Mutating a minibinder against a Mesorhizobium DUF982 protein

The starting design is a helical minibinder of 67 residues that rests its second helix, with support from its third, on a mostly helical face of a DUF982 domain-containing protein from Mesorhizobium. All structures and binding outcomes here are computed predictions, not laboratory measurements.

Target sequence: MPHRWFNPPVYVKTERPGLRLGVNRVDAAAEELLKWSNRGPKWRLAAEACLSAMDGKMPGNDFRLLFEAAADEEEMLLPD

Starting binder sequence: MSEEEEKEIEELAKEVEEKLKKLGDRADEEMILLLKLIKAFARRSSNFKAVMSYFEEVLRAVEKKMQ

The two are predicted to dock like this:
């Protein structure tokens, strides 16, 4: 279980202005990564970490740090 | 997802993998990584349209490089 979720959530933009999505599961984060188009260096690190976390090889909170960086790179990251 | 939808996903995934293999060293690392992530997502998703769309994106990219 600690490999499949993380806390606190990472908040990201949605299609609806003024609404945010709190991501706290590795599989939900995978879907967000797939939606993003920049796919820069932090995205690549987060995608690799995502696969590792899904395989139980990385704690979810370690993945969280990389996912947050990818969200920032994509300009999707929201405060909180 | 229906059994028919699962079969369609599997056939598309096979086509993507076969074409990616034909590219060999011309396949960029992003494309390979993206396919791995899509496959991992597909194993846990019930959203047929989203899964098909992600595989189709990679297929288009692979076919463009093959031309």
């Amino acid at each position: 279980m600690p490999h499949r979720w993380f806390n606190p959530p990472v908040y990201v933009k949605t299609e609806r202005p003024g609404l945010r999505l709190g991501v706290n599961r590795v599989d939900a984060a995978a879907e967000e990564l797939l939606k993003w188009s920049n796919r820069g260096p932090k995205w690549r690190l987060a995608a690799e970490a995502c696969l590792s976390a899904m395989d139980g090889k990385m704690p979810g909170n370690d993945f969280r740090l990389l996912f947050e960086a990818a969200a920032d790179e994509e300009e999707m990251l929201l405060p909180d | 997802m229906s059994e028919e939808e699962e079969k369609e996903i599997e056939e598309l995934a096979k086509e993507v993998e076969e074409k990616l293999k034909k590219l060999g060293d011309r396949a960029d690392e992003e494309m390979i990584l993206l396919l791995k992530l899509i496959k991992a997502f597909a194993r846990r998703s019930s959203n047929f349209k989203a899964v098909m769309s992600y595989f189709e994106e990679v297929l288009r990219a692979v076919e463009k490089k093959m031309q």

Binder L33 lies against target W43, R44, A47 and E48, and binder L37 against target L33, L34 and C50. Binder I38, F41 and Y54 gather around target L34, while binder E30 and E57 form salt bridges with target R44 and R39, respectively. Each round mutates the incumbent, the best design so far. Residues belong to the binder unless marked as the target's.

How do L to I at position 33 and I to R at position 38 change affinity? They probably lower it greatly. L33 lay along a target helix and I38 touched target L34, but the variant cannot be placed reliably. Altered branching or a charge beside that leucine could be responsible.

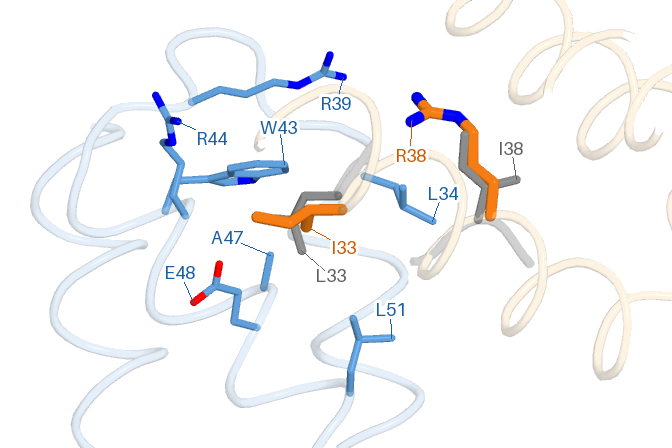
Positions 33 (L to I) and 38 (I to R), old side chains gray and new orange, with target residues including L34, W43 and R44 in blue. These views use one predicted model apiece and draw its polar contacts as dashes; a bond that most other predictions lack is treated as absent in the text.

What do E to I at position 30 and Y to H at position 54 do to complex formation? It is predicted to be strongly disfavoured. No dependable complex emerges. Isoleucine cannot keep the salt bridge to target R44, and histidine may cover target L34 less well than tyrosine.

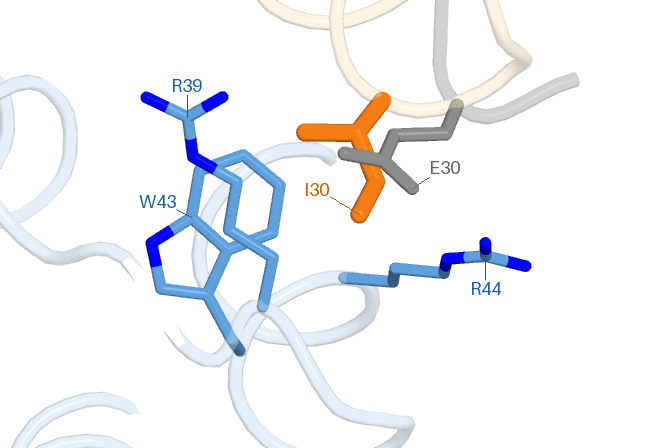
E to I at position 30, with target R39, W43 and R44.

Where does a variant with E to A at position 30 and L to Q at position 37 rank? Far below the incumbent in predicted binding. Its placement is uncertain, but alanine removes a charge beside target R39 and R44, and polar glutamine plausibly suits leucine's hydrophobic patch poorly.

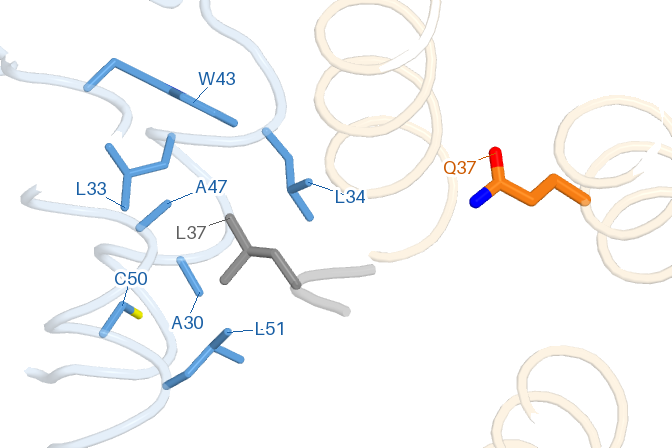
L to Q at position 37, overlaid on the earlier design's pose, with target L33, L34 and C50.

How is affinity affected by L to A at position 34 and K to R at position 36? It probably rises, and this variant becomes the incumbent. Leucine pressed on target R39 and W43, which alanine only grazes, while arginine keeps lysine's contact with target L51. E29 gains a salt bridge to target R44 and L37 reaches target A30, though E57 loses its bridge and F41 leaves target L34. Less bulk may let the helix settle better, but neither mutation is tested alone.

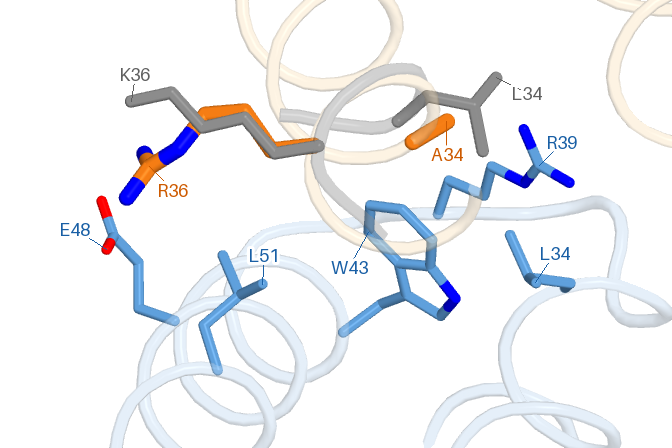
Positions 34 (L to A) and 36 (K to R), with target R39, W43 and L51.

What happens to complex formation with E to R at position 29 and E to S at position 30? It is predicted to be about unaffected, so the incumbent stays. Position 29 switches its salt bridge from target R44 to target E48. Position 30 trades packing against target R39 and W43 for hydrogen bonds to target R44 and the target R39 backbone. One polar network seems to substitute for another.

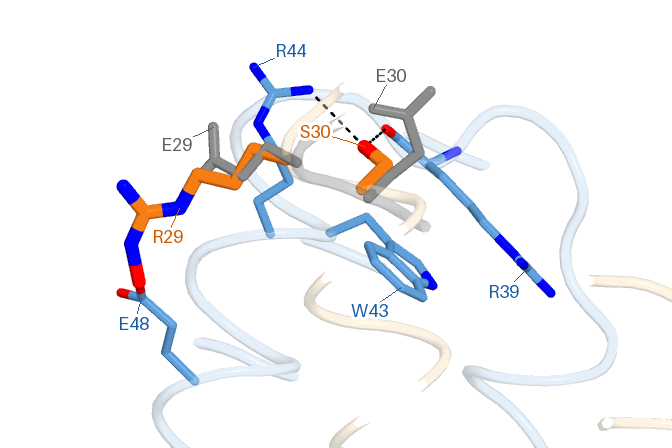
Positions 29 (E to R) and 30 (E to S), with target R39, R44 and E48.

How should L to H at position 33 with Y to D at position 54 be ranked? Far below the incumbent, by prediction. L33 leaned on target R44 and E48, while Y54 covered target L34 and hydrogen-bonded to target E31. The variant has no trustworthy placement; lost hydrophobic surface and an acid near target E31 are possible causes.

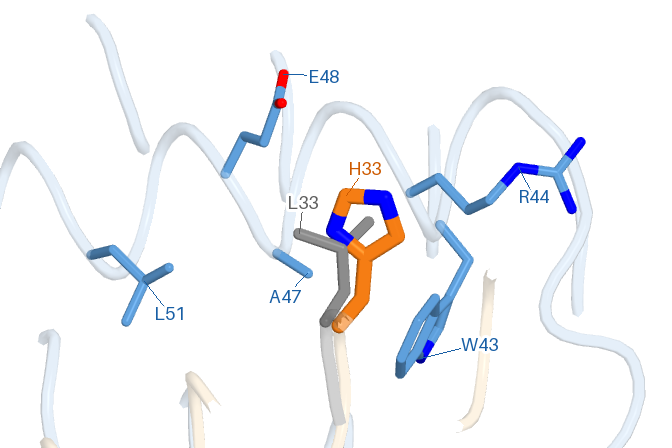
L to H at position 33, with target W43, R44 and E48.

What do L to W at position 37 and F to H at position 41 mean for affinity? Probably a large drop. Tryptophan keeps leucine's neighbours and hydrogen-bonds to the target A47 backbone. Histidine hydrogen-bonds to target E31, where phenylalanine packed. The bridge to target R44 passes from E29 to E30. Perhaps the bulky indole shifts the helix at a cost that new hydrogen bonds cannot repay.

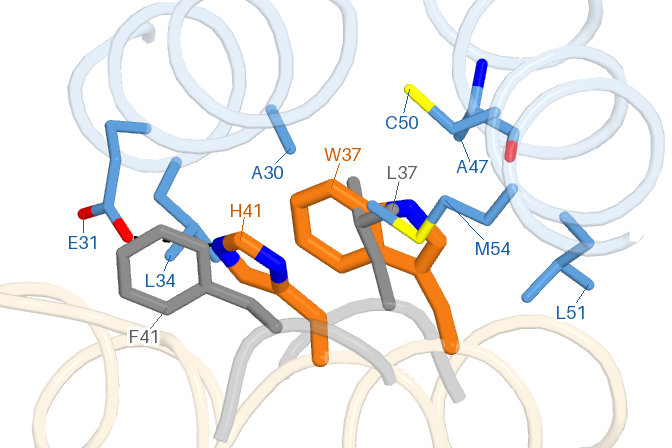
Positions 37 (L to W) and 41 (F to H), with target E31, A47 and C50.

How does complex formation respond to D to S at position 28 and R to S at position 44? It is predicted to be favoured, and both mutations are carried forward. Position 28, in a loop, has no lasting target contact either way. Position 44 gives up target M54 and a salt bridge to target D55, and now just brushes target D27. E57 regains its bridge to target R39, but the contacts do not clearly explain the gain.

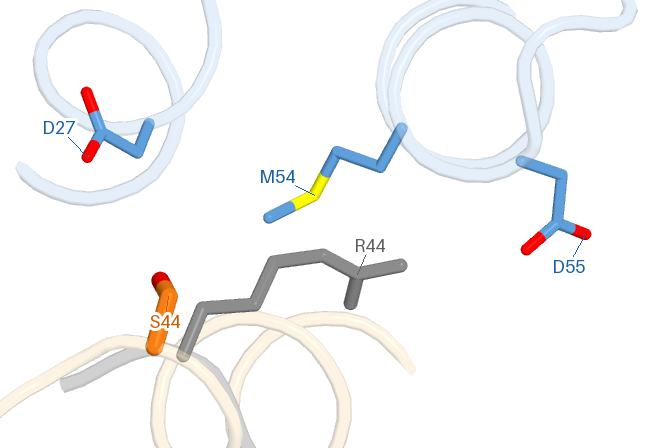
R to S at position 44, with target D27, M54 and D55.

Where do E to P at position 30 and I to V at position 38 place the design? Far below the incumbent in modelled binding. Valine still meets target L34, but proline forfeits E30's salt bridge, now to target R39, and Y54 loses target E31. Lacking a backbone amide hydrogen, proline may also disturb the second helix.

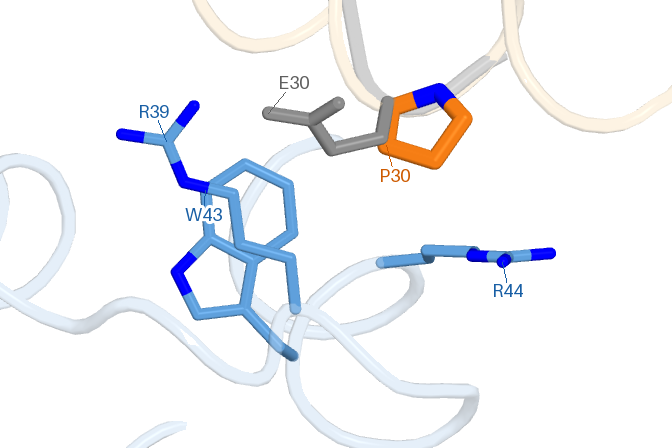
E to P at position 30, with target R39, W43 and R44.

How do R to Y at position 36 and I to A at position 38 change affinity? They probably leave it much the same, and neither is kept. Tyrosine rests on target L51 as arginine did. Alanine nearly lets go of target L34, while L37 adds target W43 and A47. Both mutated positions appear tolerant, although opposing effects could cancel.

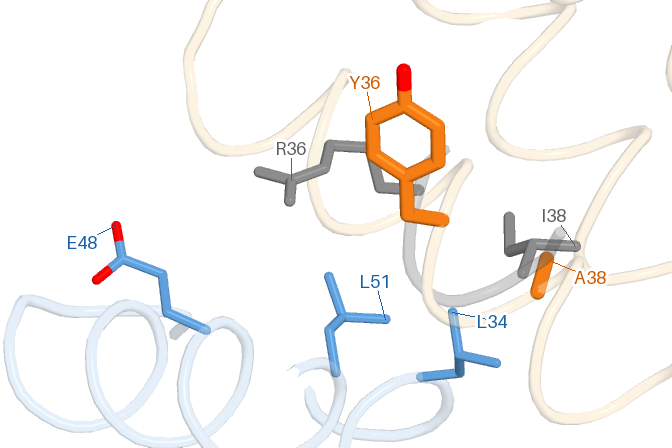
Positions 36 (R to Y) and 38 (I to A), with target L34, E48 and L51.

What do E to S at position 29 and A to M at position 34 do to complex formation? It is predicted to be disfavoured. Serine removes a like charge near target E48 but finds no stable partner. Methionine packs against target L34, R39 and W43, which alanine only skimmed, yet E30 loses target W43 and L37 loses target A30. Bulk at position 34 may prop the helix away.

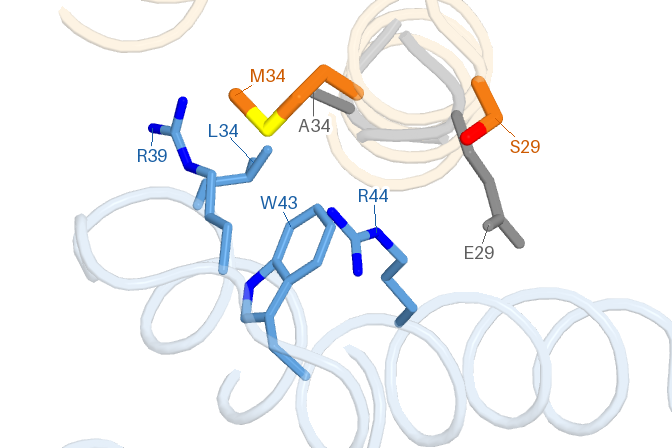
Positions 29 (E to S) and 34 (A to M), with target L34, R39 and W43.

How does I to T at position 38 with Y to F at position 54 rank? Far below the incumbent in predicted binding. Threonine retains little of isoleucine's contact with target L34. Phenylalanine keeps tyrosine's packing and adds target K35, but cannot hydrogen-bond to target E31. E57 also loses its bridge and R26 nears the like-charged target R44, so no single cause stands out.

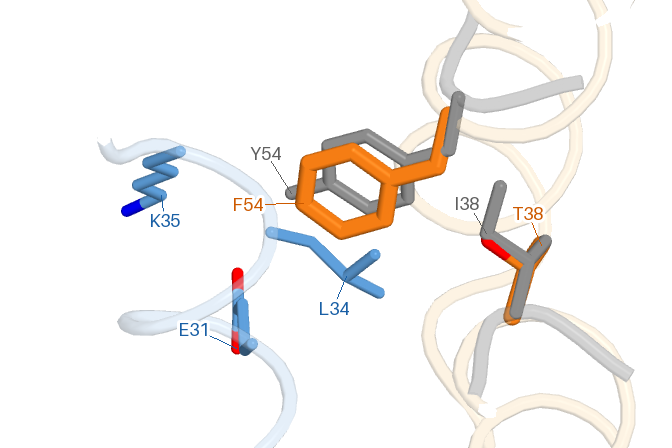
Positions 38 (I to T) and 54 (Y to F), with target E31, L34 and K35.

How is affinity affected by A to L at position 50 and Y to F at position 54? It probably rises, making this the incumbent. On the third helix, leucine packs against target E31, which alanine scarcely reached. Phenylalanine leaves that glutamate and lies on target L34 and K35. The previous round also had F54, so its partner matters: leucine may make up for the contact tyrosine supplied.

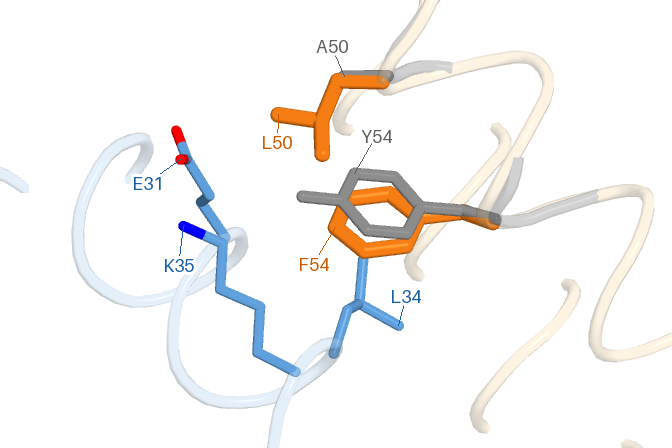
Positions 50 (A to L) and 54 (Y to F), with target E31, L34 and K35.

What happens to complex formation with F to L at position 41 and E to P at position 57? It is predicted to be disfavoured. Position 41 keeps target E31 but moves from target L34 toward target D27 and A30. Proline removes the salt bridge to target R39 and may strain the third helix.

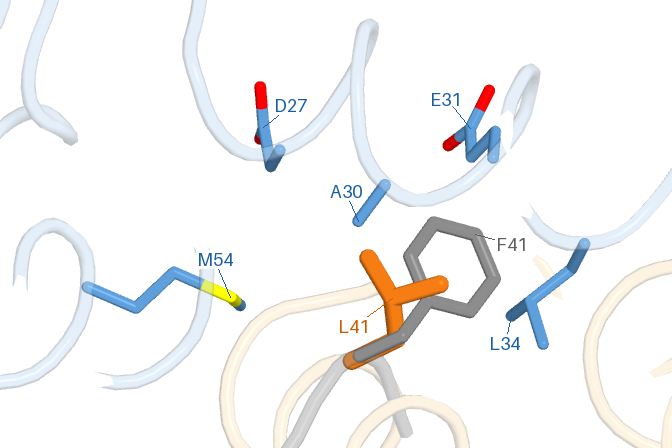
F to L at position 41, with target D27, A30, E31 and L34.

Where does R to K at position 36 with I to T at position 38 rank? About level with the incumbent by prediction, so neither is adopted. Lysine keeps the contact with target L51, and threonine again hardly reaches target L34. T38 and F54 fared badly together before, which suggests that L50 may now cushion the loss.

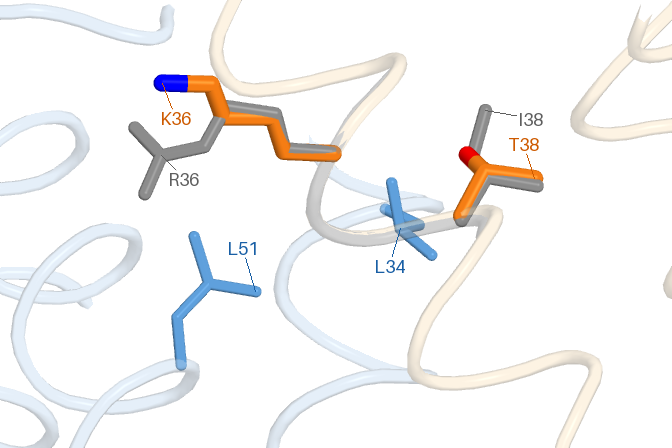
Positions 36 (R to K) and 38 (I to T), with target L34 and L51.

What do L to Y at position 37 and E to W at position 57 mean for affinity? Probably a steep fall. L37 nestled among target A30, L33, L34, A47, C50 and L51, and E57 paired with target R39. With no reliable complex to inspect, crowding by tyrosine and loss of the charge pair remain inferences.

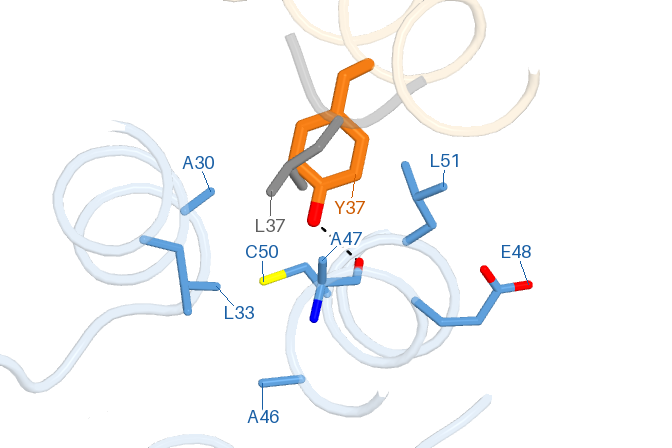
L to Y at position 37, with target A30, A47, C50 and L51.

How does complex formation respond to E to Q at position 29 and L to H at position 50? It is predicted to be disfavoured. Glutamine stays on target R44 and removes the like charge near target E48. Histidine replaces leucine's packing against target E31 with a hydrogen bond, possibly a poor trade because polar groups must shed water to pair.

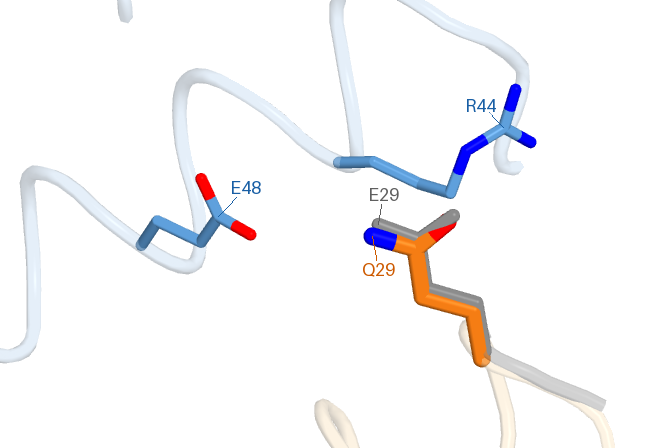
E to Q at position 29, with target R44 and E48.

How should E to A at position 30 with F to P at position 54 be ranked? Far below the incumbent in expected binding. The variant finds no convincing placement. Alanine cannot form the bridge to target R39, while proline removes the ring covering target L34 and K35 and may distort its helix.

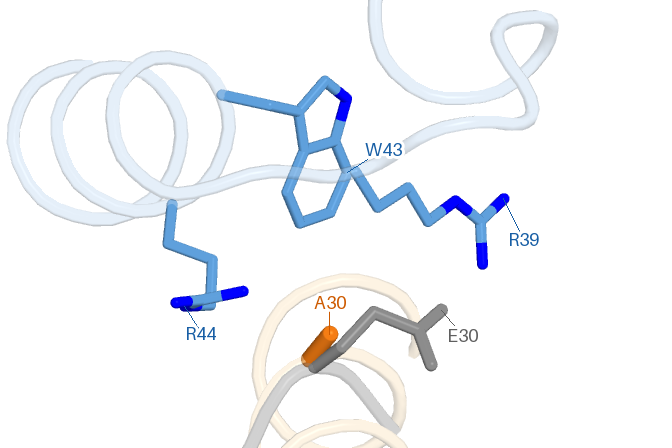
E to A at position 30, with target R39, W43 and R44.

The best design overall carries S28, A34, R36, S44, L50 and F54. It is predicted to bind far better than the start, and its interface is modelled with confidence.

Final binder sequence: MSEEEEKEIEELAKEVEEKLKKLGDRASEEMILALRLIKAFARSSSNFKLVMSFFEEVLRAVEKKMQ

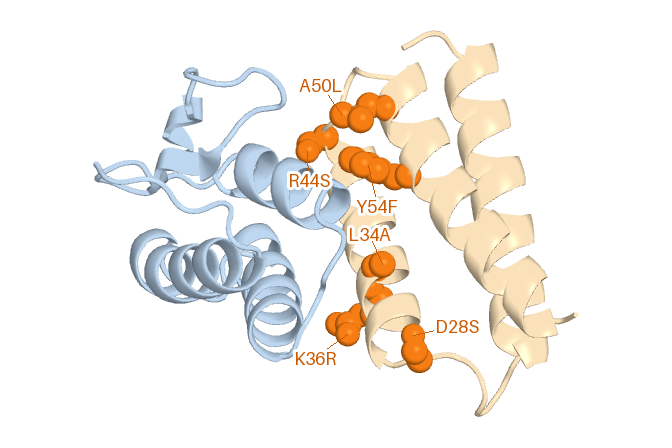
The whole final complex, target pale blue and binder pale orange, with side chains that differ from the start as orange spheres.

The predictions favour a hydrophobic centre on the second helix, with L37 in the patch around target L33, L34 and C50, binder L33 against target W43 and R44, and a small residue at position 34. Beside it they favour nonpolar F41, L50 and F54 over target E31, L34 and K35. At the edge, E30 and E57 suit target R39, though S30 is tolerated together with R29. Position 36 accepts several long or aromatic side chains against target L51, and position 38 can shrink in some settings.

The predictions argue against aromatic or polar replacements at position 37, bulk at 34, nonpolar residues at 30, polar replacements at 50 or 54, and proline in the contacting helices. Because every mutation came paired with another, each of these preferences is an inference.